Reading a protein interface edit by edit: a small binder on a CHRD domain

The surface covered here is a patch of neighbouring strands with loops at its edge. Aromatic and greasy side chains sit in its middle, and acidic and basic ones lie around them. It belongs to a CHRD domain-containing protein from Pedobacter. The binder is a 92-residue miniprotein that meets it mainly through its second and third helices. All structures and binding outcomes below are computed predictions; none has been measured at the bench.

Target sequence: MNLFTLKRHCLMPALALLFFSSCKKDTYTSDVFVKKQWKVDLSASKVLPAISGRTDHAVAMVYLMDNMEVHYDIYFDKALENNDAPGNAKIFLGTETTSGAVFIDLKTPAFNAERESSGSVPVDAATASKLQSEKIYLQISSAQQPNGLVRGQLN
Starting binder sequence: MSEEQKRRFLQYLRDAHRRQVRLNAERRQFLREAFFDFFQLKTQEEQQQYWALYRQVRDNNFDVDVDVEFDDDVDFSDEEIDELYEELKQQQ

Co-folded model of the target and the binder:
Amino acid sequence: MNLFTLKRHCLMPALALLFFSSCKKDTYTSDVFVKKQWKVDLSASKVLPAISGRTDHAVAMVYLMDNMEVHYDIYFDKALENNDAPGNAKIFLGTETTSGAVFIDLKTPAFNAERESSGSVPVDAATASKLQSEKIYLQISSAQQPNGLVRGQLN
Amino acid sequence: MSEEQKRRFLQYLRDAHRRQVRLNAERRQFLREAFFDFFQLKTQEEQQQYWALYRQVRDNNFDVDVDVEFDDDVDFSDEEIDELYEELKQQQ
């Protein structure tokens, strides 16, 4: 349920879901909004240089907020092959066919038993601008593939 | 998301919260996607209203144990919550 910050604007009762559209505003507010968002499919087949024998896949939702924070939700939708373990996620400069420099280290918390990790990192204005305009890709390393297990393009 | 889909999504969150049901991985993955779609289709003002809720849900590993007041006395069964989930998933 939403956190509504305008207390005179009705709490969101549970039948409140019916009243939500008629009651007006929610009971909490945030002063931030999403400037841009990406849903990224990451696969082993997209890693460069090519890695063999892996079919791992992950999904990431990435949000650039107007307060200069990058937020992310990442999960592997199936167990990693070869008893591997997920590592860190980073955004790199590069096209679908090139590999470039690290652009943003997401500093992902350790993936839990269900292979999920969420968090955020701050970015400066120049980095936020480049997130929206540069060719960039997301890549997640693993214990067995420290140079990258799965990769997906953002821009 | 239509206004009806948005209302049903918020109902699902409330009902899961009130039952304090730990969602399985499939439902947490659905929830991540649903919030993404929710923000993609909404104005800045709407996004601002719901970002704090999203943060609470995400920071609690999408377990829907959120600090949000739900003003009602409706108690849904596990079957009703499951039915709502399937309805929302079908409309995605």

In the starting model, binder Phe36 lies at the centre, against target Gln37, Trp38, Lys39, Met61 and Tyr63. Beside it, binder Arg28 and Arg32 pair with target Glu116, and binder Glu33 pairs with target Lys39. From the third helix, binder Trp51 reaches target Val32, Val34, Tyr63, Met65 and His71. Each round edits the working design, meaning the best-ranked design so far.

Q: Could you kindly advise me whether p.Arg18Thr + p.Phe36Met + p.Arg55Val is predicted to weaken or strengthen the binder's grip on the target?

A: Weaken it, by a large margin; the working design stays as it was. Binder Phe36 is the central contact described above, binder Arg55 lies against target His71, and binder Arg18 has no lasting contact. The model finds no reliable placement for the variant, so there are no new contacts to read. Methionine is greasy but not aromatic, which may cost something at 36, though three edits share the blame.

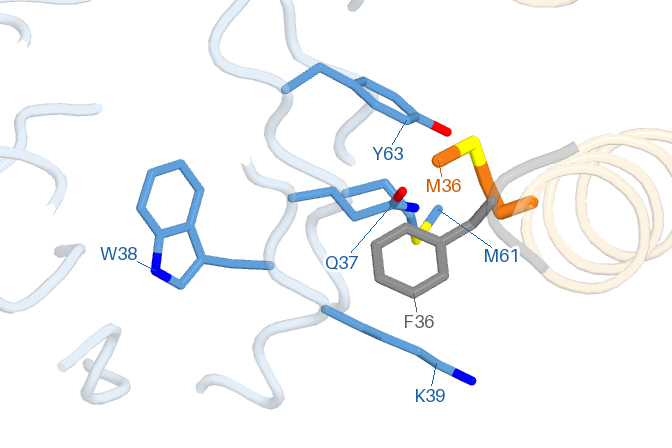
Close-up of p.Phe36Met laid onto the earlier design's pose, with the old side chain gray, the new one orange, and target Gln37, Trp38, Lys39, Met61 and Tyr63 blue. Each close-up shows one of several predicted models, with close polar atoms joined by dashes; some don't hold up in repeat predictions, and the text doesn't count them.

Q: Say we engineer p.Arg32Tyr + p.Tyr50Asn + p.Ala52His into the binder. Gain, loss, or no real change in predicted binding?

A: Loss, again a large one, and the edits are dropped. Binder Arg32, on helix 2, pairs with target Glu116 and touches target Asp73 and Tyr75. On helix 3, binder Tyr50 only grazes target Asp26, while Ala52 rests on target Tyr28. Tyrosine removes the positive charge at 32, a possible cost near acidic residues, but the variant has no dependable pose and the edits can't be separated.

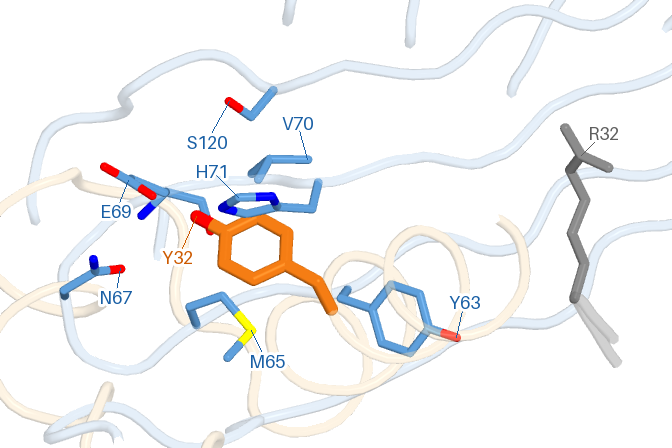
Close-up of p.Arg32Tyr laid onto the earlier design's pose, with target Tyr63, Met65, Asn67, Glu69, Val70, His71 and Ser120.

Q: Is the p.Ala52Asp variant predicted to be a stronger binder?

A: Yes, stronger, and it becomes the working design. Alanine at 52 rests on target Tyr28; aspartate just skims target Tyr28, Thr29 and Ser30. The whole pose shifts, and nearby binder Gln48 loses its backbone pairing with target Ser30 and its contacts with target Val32 and Phe33. Because this edit is alone, the gain belongs to it, but the listed contacts don't explain it.

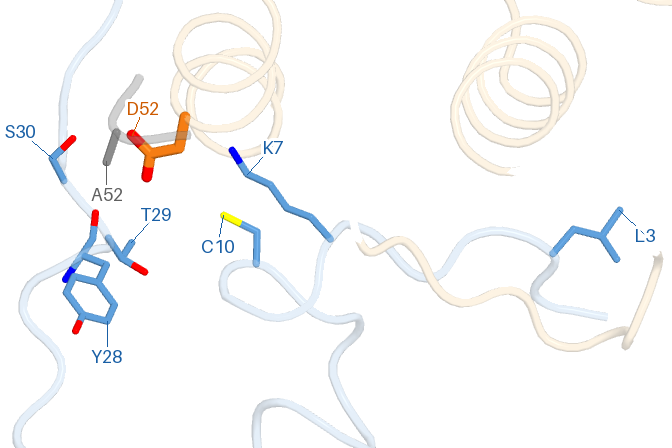
Close-up of p.Ala52Asp, with target Leu3, Lys7, Cys10, Tyr28, Thr29 and Ser30.

Q: Does p.Gln29Arg + p.Gln40Glu + p.Lys42Met weaken or strengthen the modelled grip?

A: Strengthens it, and all three edits are carried forward. Binder Gln29 touches and hydrogen-bonds target Tyr75. Arginine keeps the touch, adds target Asp77 and a hydrogen bond to the backbone of Phe76, but sits near the like-charged target Arg115. Binder Glu40 still touches target Gln37 without the old backbone hydrogen bond, and residue 42 has no lasting contact either way. The pose shifts too: binder Ala25 meets target Glu114, while binder Arg22 loses its salt bridge there. The new contacts at 29 may help, but no single edit can claim the gain.

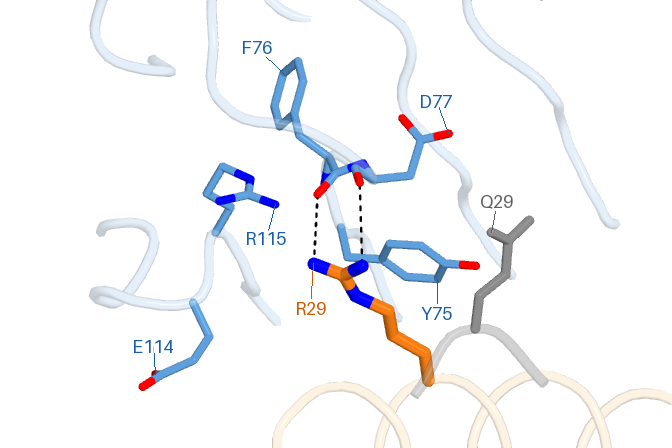
Close-up of p.Gln29Arg, with target Tyr75, Phe76, Asp77, Glu114 and Arg115.

Q: Say we engineer p.Asp15Asn + p.Phe39Ser + p.Gln44Arg. Gain, loss, or no real change in predicted binding?

A: Gain, and this becomes the working design. Binder Phe39 lies against target Val34, Tyr63 and Met65; serine gives that up for a hydrogen bond to target Gln37. Binder Arg44 keeps the contact with target Phe33 and adds a salt bridge to target Asp66. Residue 15 touches nothing lasting. As the pose moves, binder Glu33 reaches target Met61 and binder Gln47 reaches target Val34. The contacts don't show which of these changes matters.

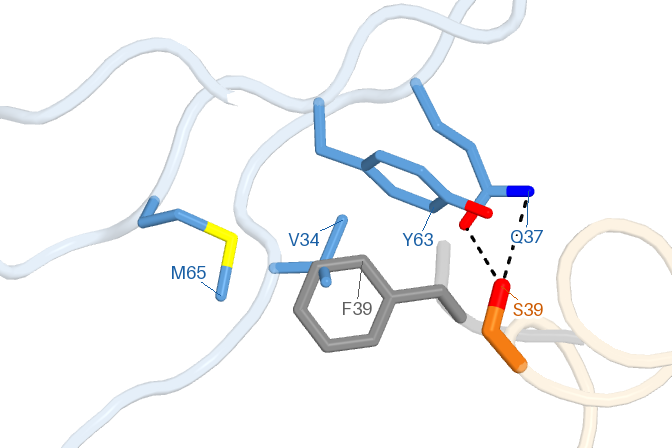
Close-up of p.Phe39Ser, with target Val34, Gln37, Tyr63 and Met65.

Q: Is the p.Asp67Glu variant predicted to be a stronger binder?

A: No, it is expected to bind about as well, and the working design stays. Residue 67 sits in a loop with no lasting target contact. Glutamate only brushes target Lys24, Lys25 and Asp26. The charge is the same and the side chain slightly longer, so little change is perhaps unsurprising.

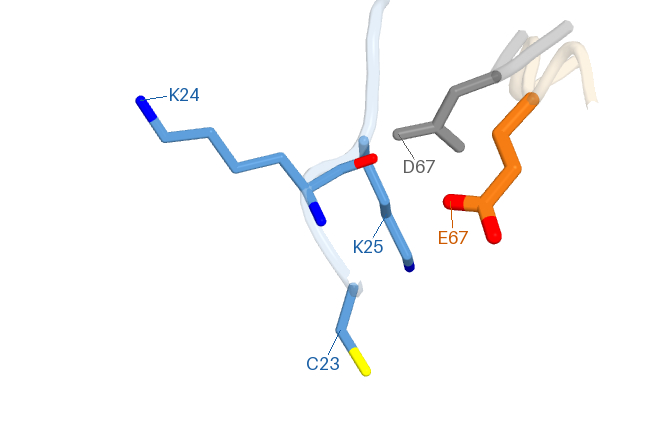
Close-up of p.Asp67Glu, the old binder laid onto the new pose, with target Cys23, Lys24 and Lys25.

Q: Does p.Arg29Leu + p.Glu33His + p.Asp52Ser weaken or strengthen the predicted grip?

A: Neither; it is essentially unchanged, and the edits are not kept. Leucine at 29 still rests on target Tyr75 and no longer crowds target Arg115. Histidine at 33 loses the salt bridge to target Lys39 but still touches target Lys39, Met61 and Tyr75. Serine at 52 swaps a hydrogen bond with target Thr29 for contact with Tyr28. Binder Asp37 now pairs with target Lys39, which may make up for the lost charge at 33.

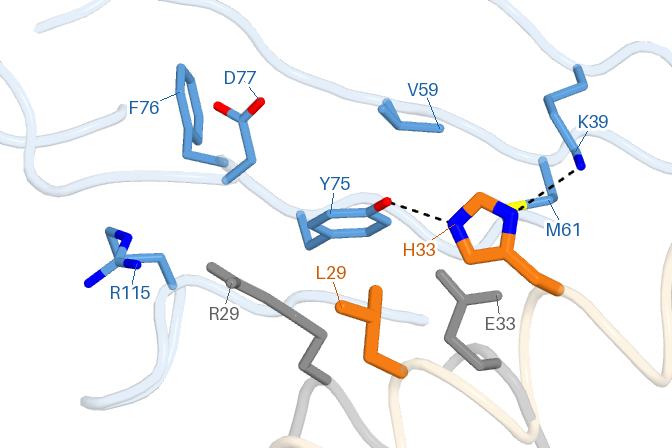
Close-up of p.Glu33His and p.Arg29Leu, with target Lys39, Val59, Met61, Tyr75, Phe76, Asp77 and Arg115.

Q: Say we engineer p.Glu33Arg alone. Gain, loss, or no real change in predicted binding?

A: No real change, so the working design stands. Glutamate at 33 pairs with target Lys39, hydrogen-bonds target Tyr75 and touches target Met61; arginine keeps only the last. Nearby, binder Arg29 gains a hydrogen bond to the backbone of target Glu114, and binder Arg32 now meets target Tyr75. These may offset the lost charge pair.

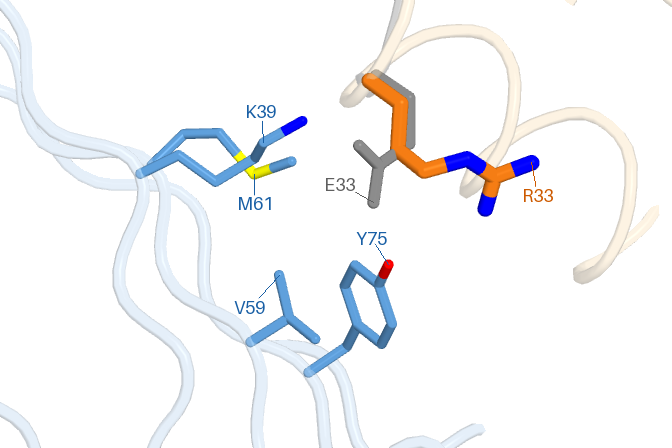
Close-up of p.Glu33Arg, with target Lys39, Val59, Met61 and Tyr75.

Q: Is the p.Arg29Met + p.Val66Thr + p.Glu69Ala variant predicted to be a stronger binder?

A: No, it is predicted to bind about as well, and it is not carried forward. Methionine at 29 keeps the contact with target Tyr75 and removes the like charge near target Arg115. Loop residues 66 and 69 have no lasting contact before or after. A greasy side chain seems able to cover Tyr75 as arginine does.

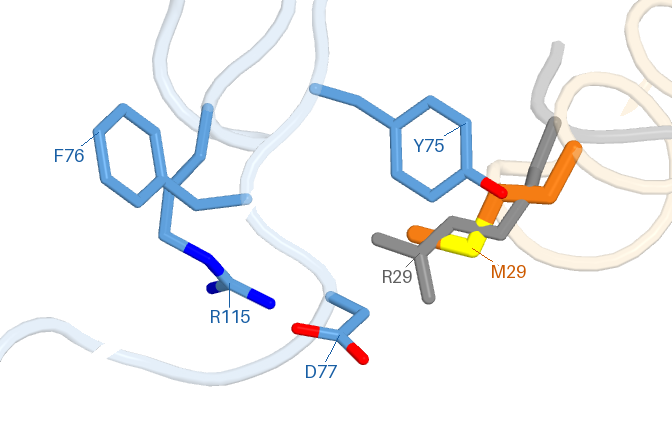
Close-up of p.Arg29Met, with target Tyr75, Phe76, Asp77 and Arg115.

Q: Does p.Arg32Tyr + p.Glu33Met + p.Glu69Gln weaken or strengthen the modelled grip?

A: Neither, the grip is about the same, and the working design stays. Tyrosine at 32 loses the salt bridge to target Glu116 but lies against target Met61, Asp73, Tyr75 and Glu116. Methionine at 33 keeps only target Met61, and residue 69 remains without lasting contact. Binder Arg29 now pairs with target Glu116, perhaps standing in for the lost arginine. So tyrosine at 32, part of a failed set earlier, is not ruinous in itself here.

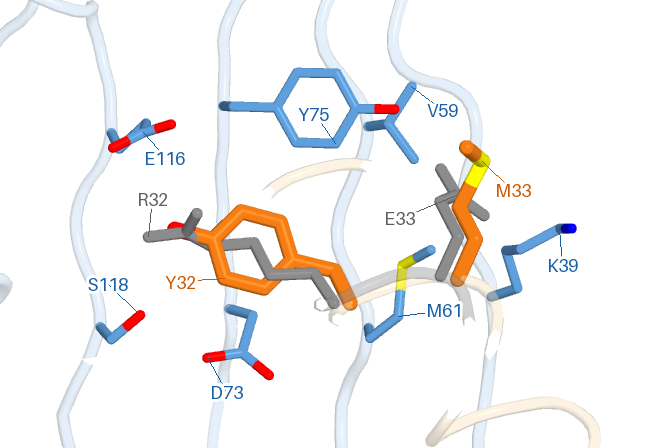
Close-up of p.Arg32Tyr and p.Glu33Met, with target Lys39, Val59, Met61, Asp73, Tyr75, Glu116 and Ser118.

Q: Say we engineer p.Arg32Pro alone. Gain, loss, or no real change in predicted binding?

A: Loss, and a large one; the edit is dropped. Arginine's salt bridge to target Glu116 disappears, and proline merely grazes target Met61, Tyr63 and Asp73. The pose shifts, and binder Arg58 loses its salt bridge to target Asp73, even though binder Arg29 picks up target Glu116. Proline is small, uncharged and poorly suited to the middle of a helix, which probably accounts for much of this.

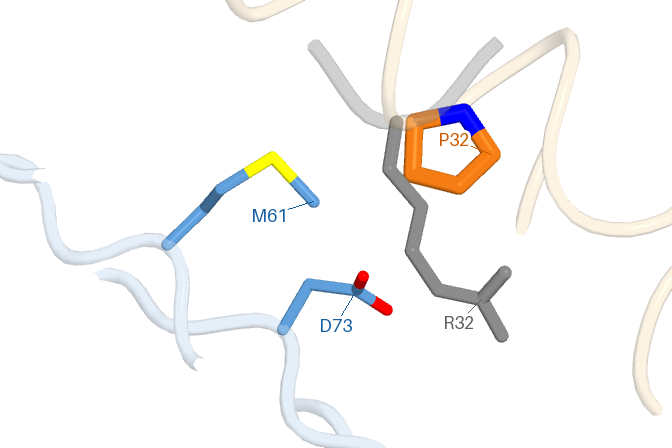
Close-up of p.Arg32Pro, the old binder laid onto the new pose, with target Met61 and Asp73.

Q: Is the p.Phe36Leu + p.Arg44Asn + p.Glu69Gln variant predicted to be a stronger binder?

A: No, it is predicted to be a much weaker one, and the working design stays. Binder Phe36 still holds its central place, and binder Arg44 touches target Phe33 and pairs with target Asp66. The variant settles into no trustworthy pose. Leucine is smaller than phenylalanine and not aromatic, a likely handicap at 36, but asparagine at 44 changes in the same round.

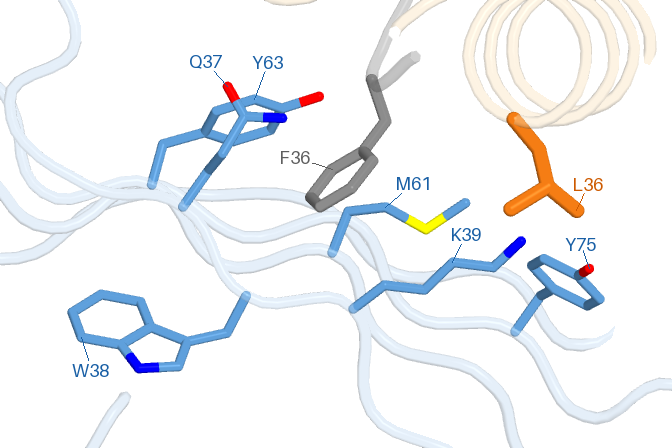
Close-up of p.Phe36Leu laid onto the earlier design's pose, with target Gln37, Trp38, Lys39, Met61, Tyr63 and Tyr75.

Q: Does p.Arg28Thr + p.Arg32Lys + p.Asp71Ser weaken or strengthen the predicted grip?

A: Weakens it greatly, and the edits are not kept. Binder Arg28 pairs with target Glu114 and Glu116, and binder Arg32 also pairs with Glu116; residue 71 touches nothing lasting. No credible pose emerges. Lysine keeps the positive charge at 32 while threonine loses it at 28, so 28 is a reasonable suspect, though not an isolated one.

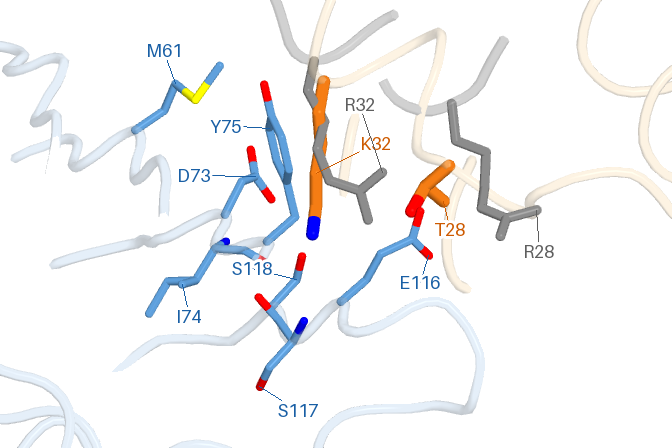
Close-up of p.Arg32Lys and p.Arg28Thr laid onto the earlier design's pose, with target Met61, Asp73, Ile74, Tyr75, Glu116, Ser117 and Ser118.

Q: Say we engineer p.Arg29Gln + p.Gln49Lys + p.Asp52Ala. Gain, loss, or no real change in predicted binding?

A: No real change, and the working design stands. Glutamine at 29 touches and hydrogen-bonds target Tyr75. Lysine at 49 loses a faint brush with target Thr29, and alanine at 52 loses a hydrogen bond to that same residue. Contact with Tyr75 survives, which may be what counts at 29.

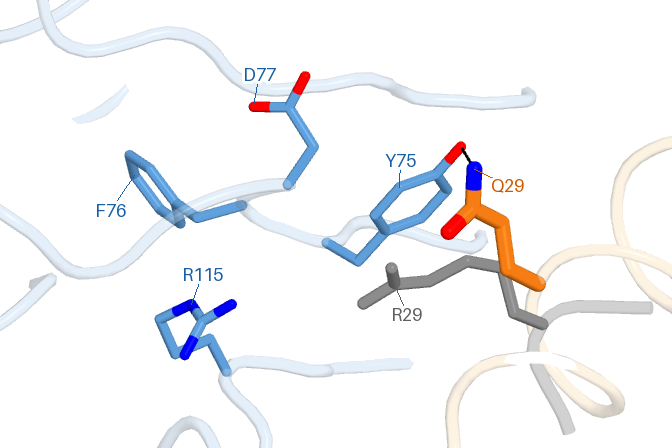
Close-up of p.Arg29Gln, with target Tyr75, Phe76, Asp77 and Arg115.

Q: Is the p.Arg44Ile variant predicted to be a stronger binder?

A: No, it is expected to bind about as well, so the working design is unchanged. Isoleucine gives up the salt bridge to target Asp66 but stays against target Phe33. Binder Gln48 regains its backbone pairing with target Ser30 and loses a hydrogen bond to target Asp31. A greasy side chain seems to suit Phe33 well enough without the charge.

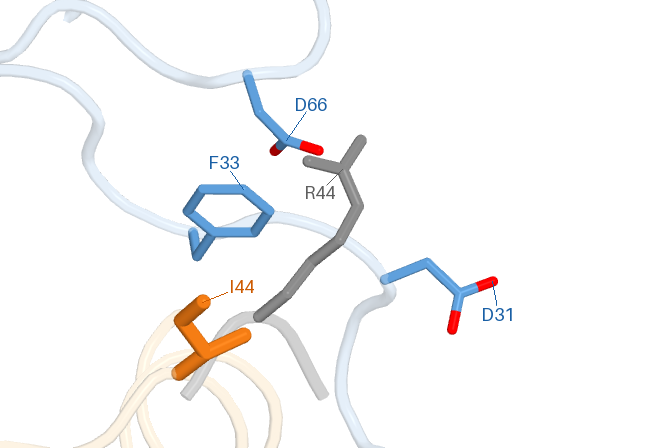
Close-up of p.Arg44Ile, with target Asp31, Phe33 and Asp66.

Q: Does p.Ala25Tyr + p.Arg28Thr + p.Val68Ile weaken or strengthen the modelled grip?

A: Weakens it, by a large margin, and the edits are dropped. Tyrosine at 25 still touches target Glu114, but threonine at 28 loses both salt bridges, to target Glu114 and Glu116. Isoleucine at 68 loses a slight contact with target Thr27. The pose shifts, and binder Arg58 leaves target Ser118. The lost positive charge at 28 may matter most, but the bulkier residue at 25 is not ruled out.

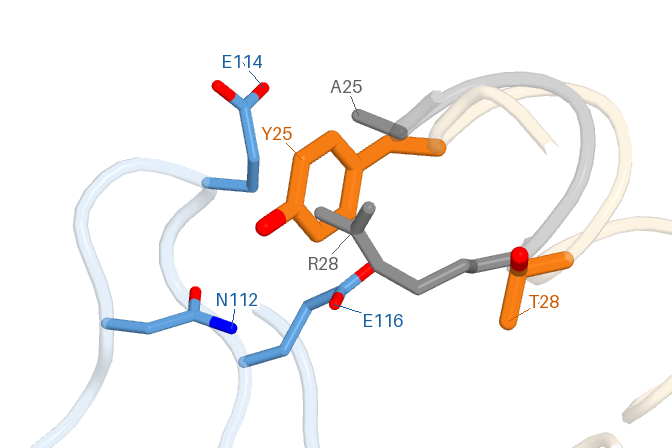
Close-up of p.Ala25Tyr and p.Arg28Thr, with target Asn112, Glu114 and Glu116.

The best design overall is the one carrying p.Asp15Asn + p.Gln29Arg + p.Phe39Ser + p.Gln40Glu + p.Lys42Met + p.Gln44Arg + p.Ala52Asp. It is predicted to bind far better than the starting design.

Final binder sequence: MSEEQKRRFLQYLRNAHRRQVRLNAERRRFLREAFFDFSELMTREEQQQYWDLYRQVRDNNFDVDVDVEFDDDVDFSDEEIDELYEELKQQQ

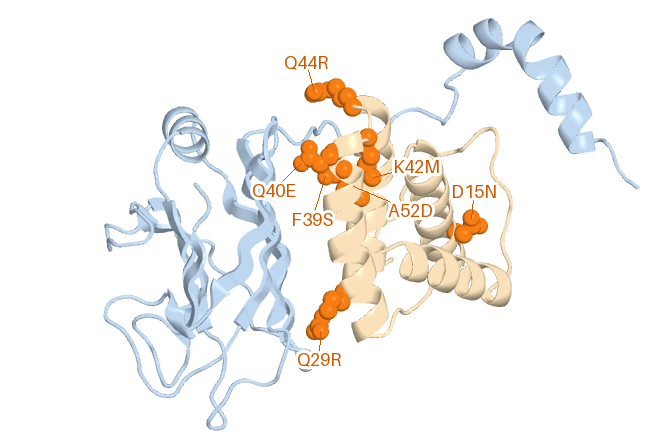
The whole final complex, target pale blue and binder pale orange, with side chains that differ from the start shown as orange spheres.

What does this target want from a binder? The predictions favor an aromatic side chain at binder 36, over target Trp38, Met61 and Tyr63: both sets replacing it, with methionine or leucine, fail badly, though never with that edit alone. They also favor arginine at 28, facing target Glu114 and Glu116; threonine appears there in two badly failing sets, again with companions.

Binder 32 is best kept as arginine, with proline avoided. Tyrosine is tolerated in one set and not in another, and lysine is tried only in a failing one. Binder 29 needs something that covers target Tyr75, and arginine, leucine, methionine and glutamine all serve about equally. Binder 33 is similarly forgiving near target Met61, and its charge looks dispensable. At 44, contact with target Phe33 appears to matter more than the salt bridge to Asp66.

Aspartate at 52 helps when first introduced, for reasons the contacts leave unclear, yet later sets with serine or alanine there hold level. Loop positions 66, 67 and 69 offer little to gain. Binder Trp51, Gln47, Tyr54 and Arg58 also hold the modelled interface, but they are never edited, so their importance remains untested.